Student: A helical leucine stands out on this target, a bacterial DUF302 domain-containing protein, because the starting nanobody surrounds it with nonpolar side chains.

The target: MPDLIIKDSQLSVEEVIEKLKEAVPNNKFGILHSYDIKQTLAGKGQVLAEECHVFEICNPVVAKNILEKDMNLASVLPCRISVYTMDGATKVGMASPTKHIAQLTDLDLSLIIDPVEQALINIVDQSIA

The starting nanobody: QVKLEESGGGLVQAGGSLRLSCAASGRTFVLKAMGWFRQTPGKERELVAAIRVRGPKIHYADSVKGRFTISRDNAKSTVYLQMNSLKPEDTAVYYCAALNRRTMLLYWGPGTQVTVSS

Predicted complex (target, then binder):
């Protein structure tokens, strides 16, 4: 199973999200979409007590390079970062692309994928700084 | 901390062959993989071939499969790219890259020009 990278913050969800929106472009990524899962579920009659936000982010050059090598990887792109509450704390989480993608393709894309994971870790770290 | 130096580029006729070398020096024990990217003016670098420092895992871009062979000499910390049946569209600057297993960042060589004339 892919490992999760989860980091805690004493900042509010709103503060972490604001820092995340700054960190994403600083690392040459863009936000494609964002989701307020609690709000979406409430609109469908389902109550979620915790905050849960999901951000789909992409570096278009890297994404193009990955898809040109194996289009089947479209099923696990774009990268996602979550910002949520658990046990009274704000958390920022992501799945590790280096472990997740390695299980889904026979190709060795480590020269492309490993730098992406480091950039995503930088984004997470900057969002809780 | 790791330096990369390419050699073997040059001018060759279509259908010909070239062999690129990339020698790594310094703290090479940190390296996970090495490989070759290429770049034509106005385009992004594209991965051409990659090889793990340990083990047999190798990758080729579809555009070079069957024509290019990547290999490694661990005693010399050197990676080679044998390029056969060269086409004009293979013309590019070829860059050696090496992946640091700890930082997950790439070291880059200065690049070597390959020109294939029709």
């Amino acid at each position: 199973m892919p490992d999760l990278i989860i980091k805690d913050s004493q900042l509010s969800v709103e503060e972490v999200i604001e820092k995340l929106k700054e960190a994403v472009p600083n690392n040459k990524f863009g936000i494609l979409h964002s989701y307020d899962i609690k709000q979406t579920l409430a609109g469908k009659g389902q109550v979620l007590a915790e905050e849960c936000h999901v951000f789909e982010i992409c570096n278009p050059v890297v994404a193009k390079n990955i898809l040109e090598k194996d289009m089947n990887l479209a099923s696990v792109l774009p990268c996602r970062i979550s910002v949520y509450t658990m046990d009274g704390a704000t958390k920022v989480g992501m799945a590790s692309p280096t472990k997740h993608i390695a299980q889904l393709t026979d190709l060795d894309l480590s020269l492309i994928i490993d730098p992406v994971e480091q950039a995503l870790i930088n984004i997470v770290d900057q969002s809780i700084a | 901390q790791v330096k990369l130096e390419e050699s073997g580029g040059g001018l060759v006729q279509a259908g010909g062959s070239l062999r690129l070398s990339c020698a790594a020096s310094g703290r090479t024990f940190v390296l996970k993989a090495m490989g070759w990217f290429r770049q034509t003016p106005g385009k992004e670098r594209e991965l051409v071939a990659a090889i793990r420092v340990r083990g047999p895992k190798i990758h080729y871009a579809d555009s070079v499969k069957g024509r290019f062979t990547i290999s490694r000499d661990n005693a010399k910390s050197t990676v080679y790219l044998q390029m056969n049946s060269l086409k004009p569209e293979d013309t590019a600057v070829y860059y050696c890259a090496a992946l640091n297993r700890r930082t997950m960042l790439l070291y880059w060589g200065p690049g070597t020009q390959v020109t294939v004339s029709s």

Tutor: That is target L111, with the acidic D108 and D114 on either side. Numbering runs sequentially along each chain, not by an antibody scheme. Every structure and binding outcome here comes from computational prediction, not measurement. Each step makes one or more swaps in the nanobody and is compared with the parent sequence, the best design so far.

Student: What does H59Y do in CDR2?

Tutor: The predicted effect is positive, so it enters the parent sequence. Tyrosine lies against target K69, L107, D108 and L109, as histidine did, and the nanobody's framework L47 now reaches K69 too. The larger ring probably covers this partly nonpolar patch better.

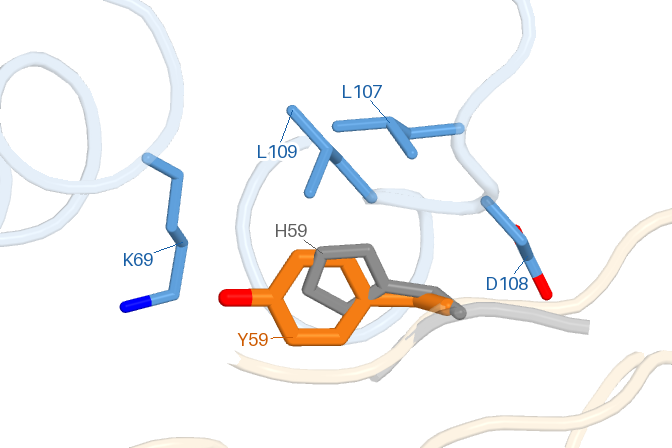
H59Y beside target K69, L107, D108 and L109, with the old side chain gray, the new one orange and target residues blue. Dashes in these pictures mark polar contacts in a single prediction; the text follows the consensus of the predictions, so the two can differ.

Student: And L105Y, in CDR3?

Tutor: It is expected to reduce affinity. Leucine only grazed target Q118, tyrosine finds no lasting partner, and the nanobody's L106 loses its contact with target L111. The ring may disturb its neighbor's fit.

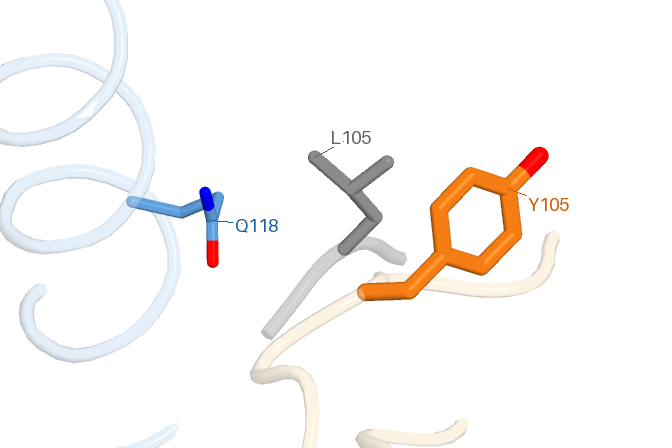
L105Y near target Q118.

Student: What about K32N in CDR1?

Tutor: That is predicted to destabilize the complex. Lysine formed a salt bridge with target D114, and the variant has no reliable binding pose. Asparagine is shorter and neutral, so the lost charge pair is a plausible cause.

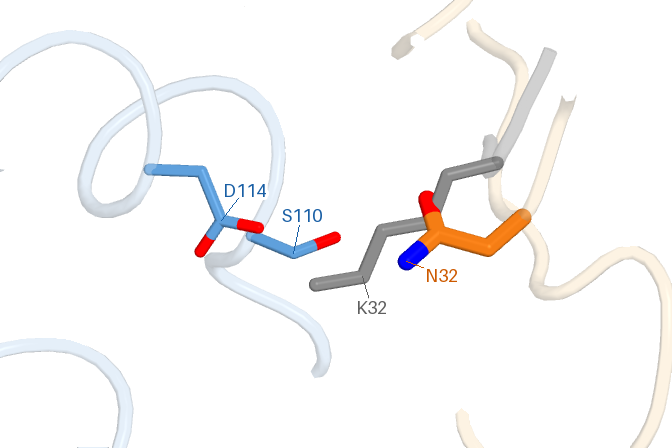
K32N with target S110 and D114.

Student: How does L99Y fare in CDR3?

Tutor: The predicted effect is strongly negative. Leucine rested against target S110, L111 and D114, at the heart of the site, and with tyrosine the nanobody cannot be placed confidently. The ring may be too bulky there.

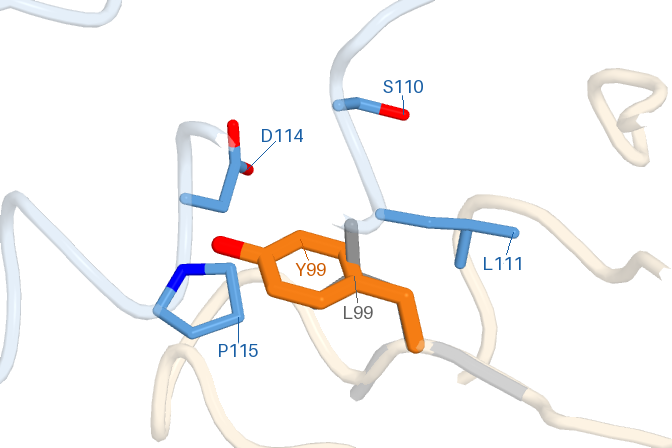
L99Y laid onto the earlier design's pose, with target S110, L111, D114 and P115.

Student: Suppose CDR2 takes R52K+K57Y.

Tutor: Expected affinity drops sharply. Both original residues touched target D108, R52 through a salt bridge, and no dependable pose remains. Lysine offers fewer hydrogen bond donors than arginine, and tyrosine removes a positive charge. Either could matter, but this step cannot separate them.

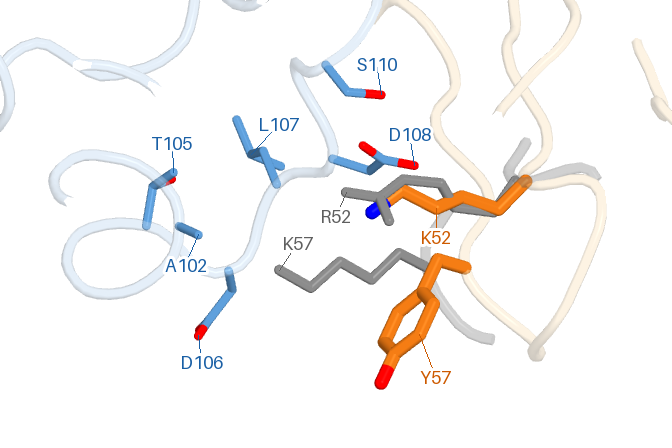
R52K+K57Y with target A102, T105, D106, L107, D108 and S110.

Student: What comes of G35D+T103V?

Tutor: The pair is predicted to destabilize the complex greatly, leaving the pose uncertain. G35 in CDR1 just brushed target L111, as T103 in CDR3 did target Q118. A carboxylate beside that leucine could be costly to bury, though valine may share the blame.

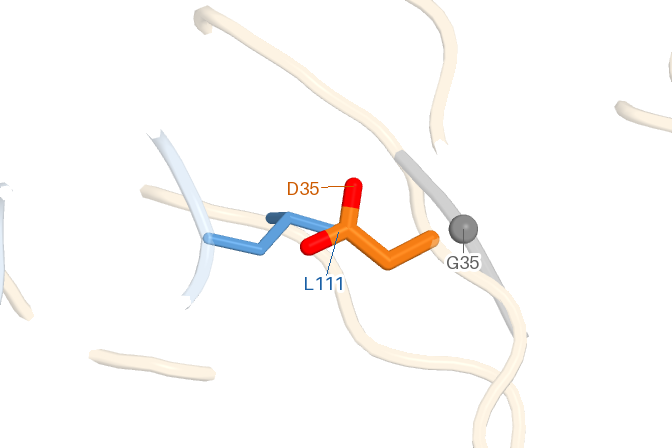
G35D laid onto the earlier design's pose, beside target L111.

Student: And L99Y in combination, as I58L+L99Y?

Tutor: The predicted effect is negative, again without a trustworthy pose. I58 in CDR2 only skimmed target D106, L107 and D108, while the central leucine is replaced once more. The setback is smaller than with L99Y alone, but the contacts cannot say why.

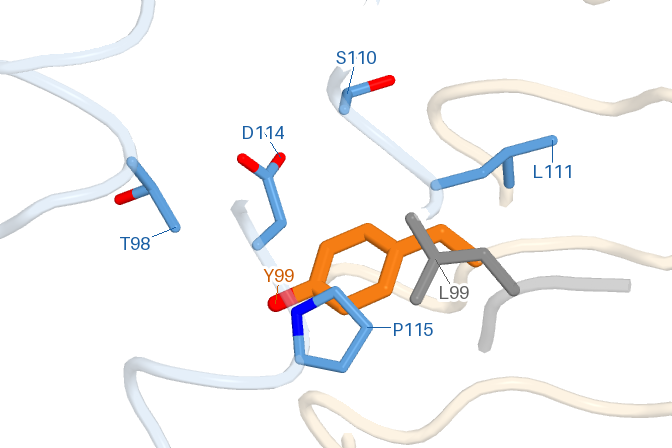
L99Y with target T98, S110, L111, D114 and P115.

Student: What happens with I51L+L105F?

Tutor: Together they are expected to reduce affinity considerably, and no clear pose emerges. I51 in CDR2 had only marginal contact with target D108, as did L105 with target Q118. Such light contacts explain little. Loop shape might suffer, through either swap.

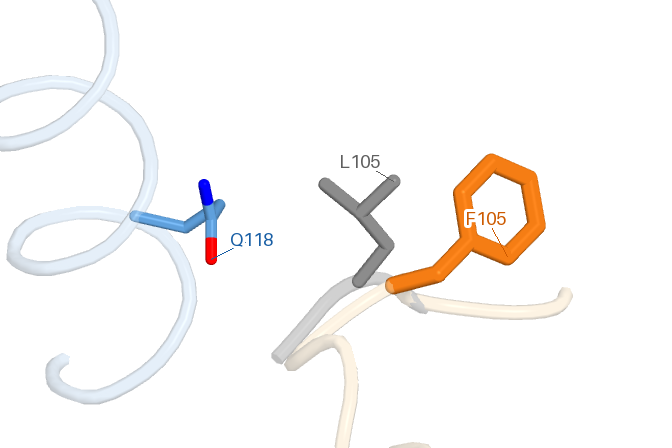
L105F laid onto the earlier design's pose, near target Q118.

Student: How about L99Q?

Tutor: It is predicted to destabilize the complex severely, with no convincing pose. Glutamine puts a polar amide where leucine met target S110, L111 and D114. Since it has no ring, aromatic bulk is probably not the only hazard here.

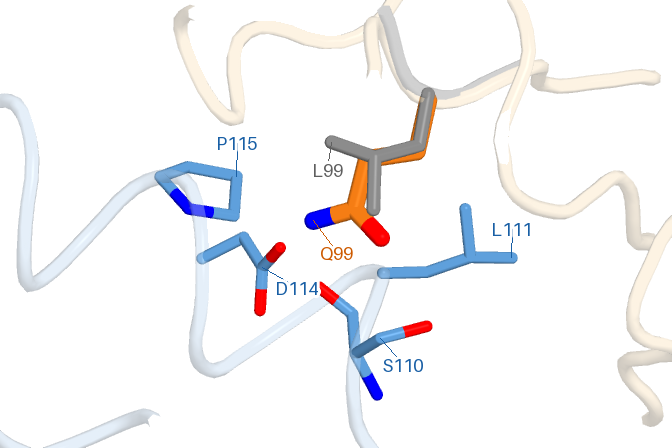
L99Q laid onto the earlier design's pose, with target S110, L111, D114 and P115.

Student: What does T103S change?

Tutor: The predicted effect is neutral, and the parent sequence keeps threonine. Both side chains merely graze target Q118, so the missing methyl group seems to contribute little.

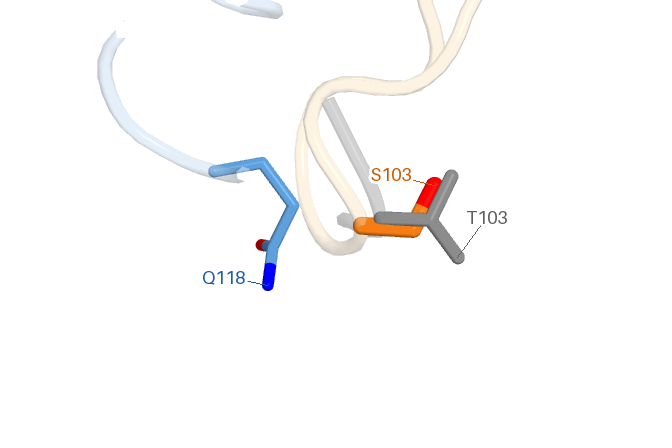
T103S near target Q118.

Student: And I58F+M104R, spanning CDR2 and CDR3?

Tutor: This pair is expected to enhance affinity, and both swaps are carried forward. Position 58 goes from skimming the target to a backbone-to-backbone hydrogen bond with its D108. Arginine keeps methionine's contacts with target D114, E117 and Q118, adding a salt bridge to E117 and a hydrogen bond to Q118. A long, positive side chain should suit that acidic helix face, but neither swap can take the credit alone.

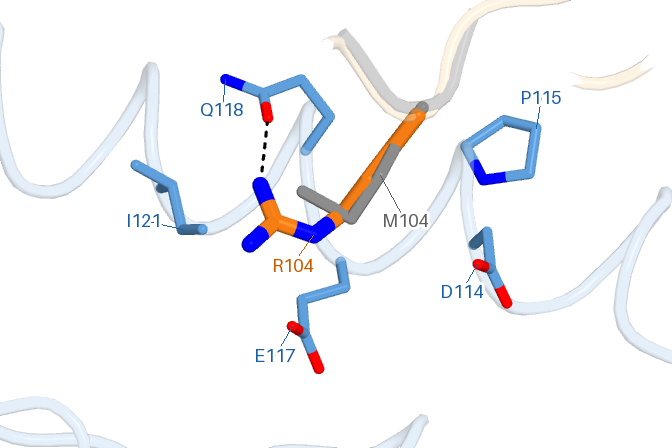
M104R with target D114, P115, E117, Q118 and I121.

Student: Where does L99M leave us?

Tutor: The predicted effect is heavily negative. In the current parent sequence, leucine sits against target S110 and D114; methionine yields no reliable pose. It is nonpolar too, so leucine's compact, branched shape seems to matter.

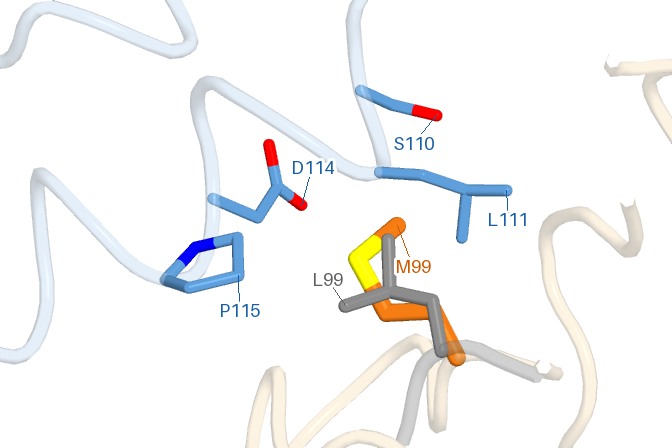
L99M with target S110, L111, D114 and P115.

Student: What about R104Y?

Tutor: It is predicted to destabilize the complex. Tyrosine still covers target D114, E117 and Q118, and newly touches and hydrogen-bonds to target T98. But the E117 salt bridge and Q118 hydrogen bond disappear, and the nanobody's A50 loses target L111. The new partner apparently does not repay those losses.

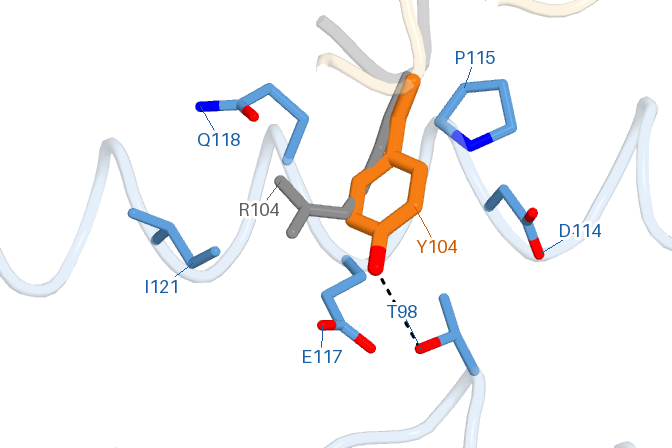
R104Y with target T98, D114, P115, E117, Q118 and I121.

Student: And A33S, in CDR1?

Tutor: The swap is predicted to stabilize the complex and joins the parent sequence. Serine retains alanine's contact with target L111, while gaining hydrogen bonds to target D108 and S110. A hydroxyl seems small enough to fit and well placed to reach polar partners.

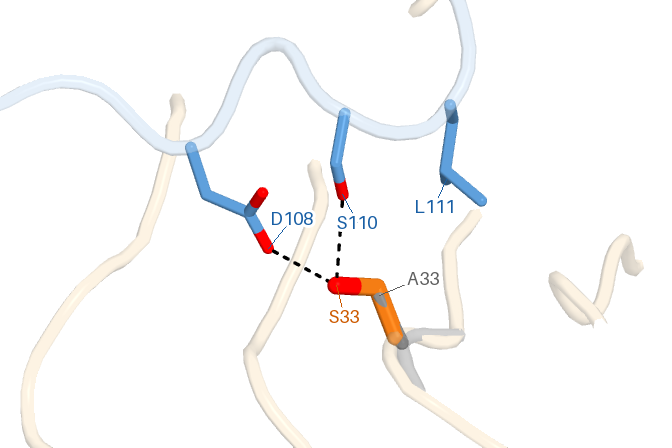
A33S with target D108, S110 and L111.

Student: How does G35T fare?

Tutor: It is expected to reduce affinity greatly, and the pose becomes uncertain. Glycine sat at the fringe of target L111. Threonine is uncharged, unlike the earlier aspartate, so lack of room could explain both results.

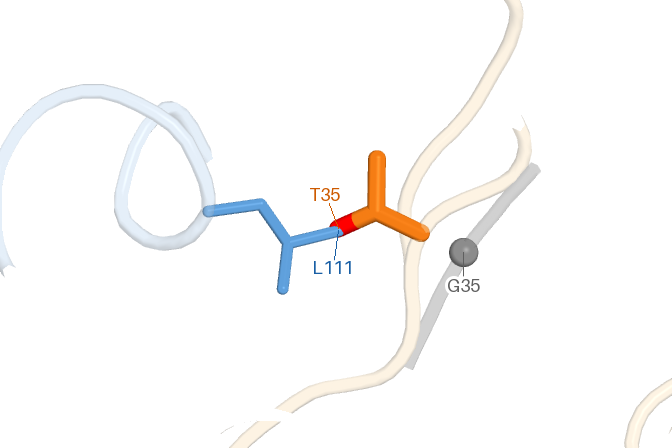
G35T laid onto the earlier design's pose, beside target L111.

Student: What does K32R do?

Tutor: Its predicted effect is negative. Arginine forms a salt bridge with target D114 just as lysine does, so the contacts leave the decline unexplained. Keeping the charge is apparently not sufficient.

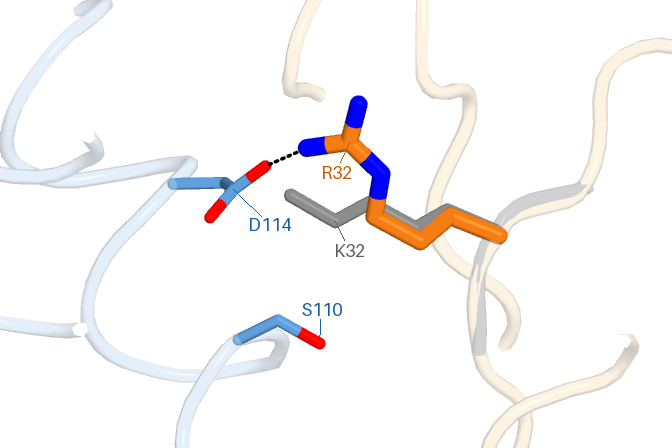
K32R with target S110 and D114.

Student: And L99P?

Tutor: Proline is expected to reduce affinity. It keeps target D114 but trades target S110 for L111. The nanobody's L47 also gains that leucine, while its S33 and A50 lose it. Proline's rigid ring may shift how the whole pocket sits.

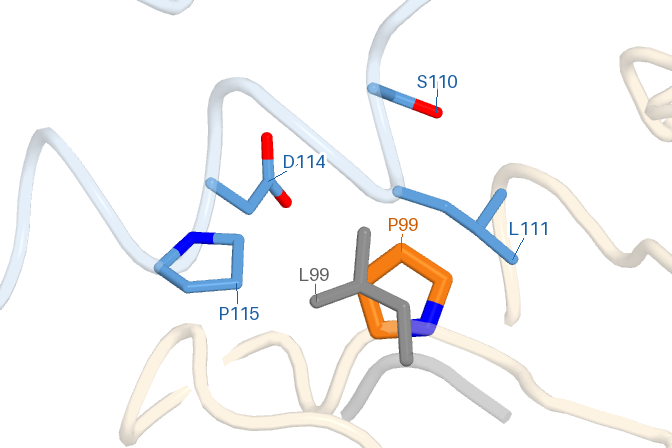
L99P with target S110, L111, D114 and P115.

Student: What about L105Q?

Tutor: Expected affinity is essentially unchanged, and leucine stays. Leucine now rests against target Q118, whereas glutamine only brushes it, which suggests this contact matters little.

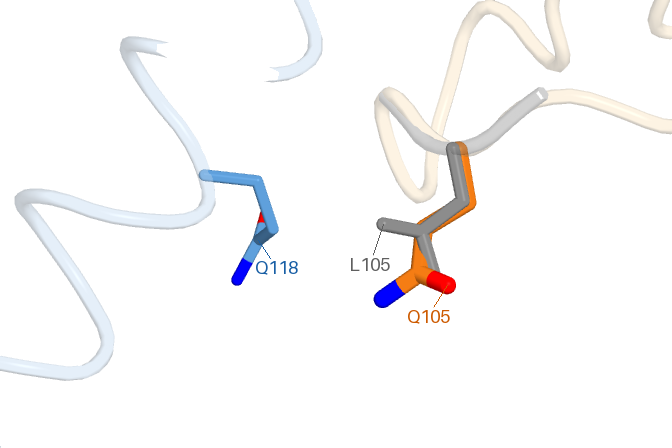
L105Q near target Q118.

Student: Which design comes out best overall?

Tutor: The one carrying A33S+I58F+H59Y+M104R. It is predicted to bind far better than the start, although confidence in its interface is only moderate.

Its sequence: QVKLEESGGGLVQAGGSLRLSCAASGRTFVLKSMGWFRQTPGKERELVAAIRVRGPKFYYADSVKGRFTISRDNAKSTVYLQMNSLKPEDTAVYYCAALNRRTRLLYWGPGTQVTVSS

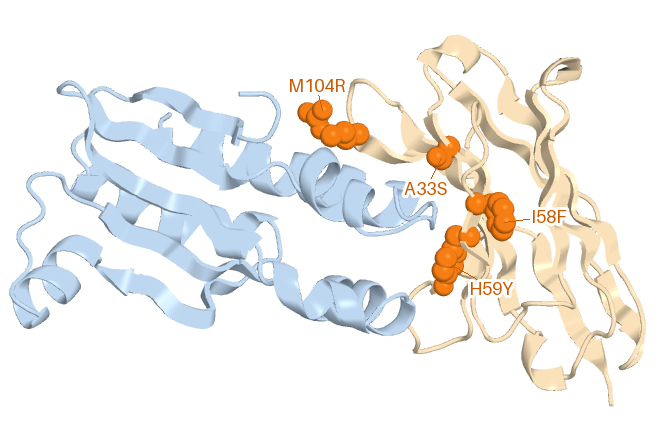
The whole final complex, with the target pale blue, the nanobody pale orange and the side chains that differ from the start as orange spheres.

Student: So what does this target want from a binder?

Tutor: The predictions favor a close-fitting, mostly nonpolar pocket around target L111, made by the nanobody's S33, F37, A50 and L106. Beside it, they favor glycine at 35 and leucine at 99, which outperforms every replacement tried. Serine at 33 supplies hydrogen bonds without much bulk.

Around that pocket, they favor positive side chains facing the target's acids: K32 toward D114, R52 and K57 toward D108, and R104 along D114, E117 and Q118. The E117 salt bridge is absent from the final model, so that particular bond is uncertain. In CDR2, they favor Y59 against target K69, L107 and L109, with F58 bonding through its backbone to target D108, though F58 is only assessed alongside R104.

The nanobody's 103 tolerates serine and its 105 glutamine, with no gain. The predictions argue against adding a side chain at 35, replacing lysine at 32 or leucine at 99, changing 52 and 57 together, or putting aromatic rings at 104 or 105.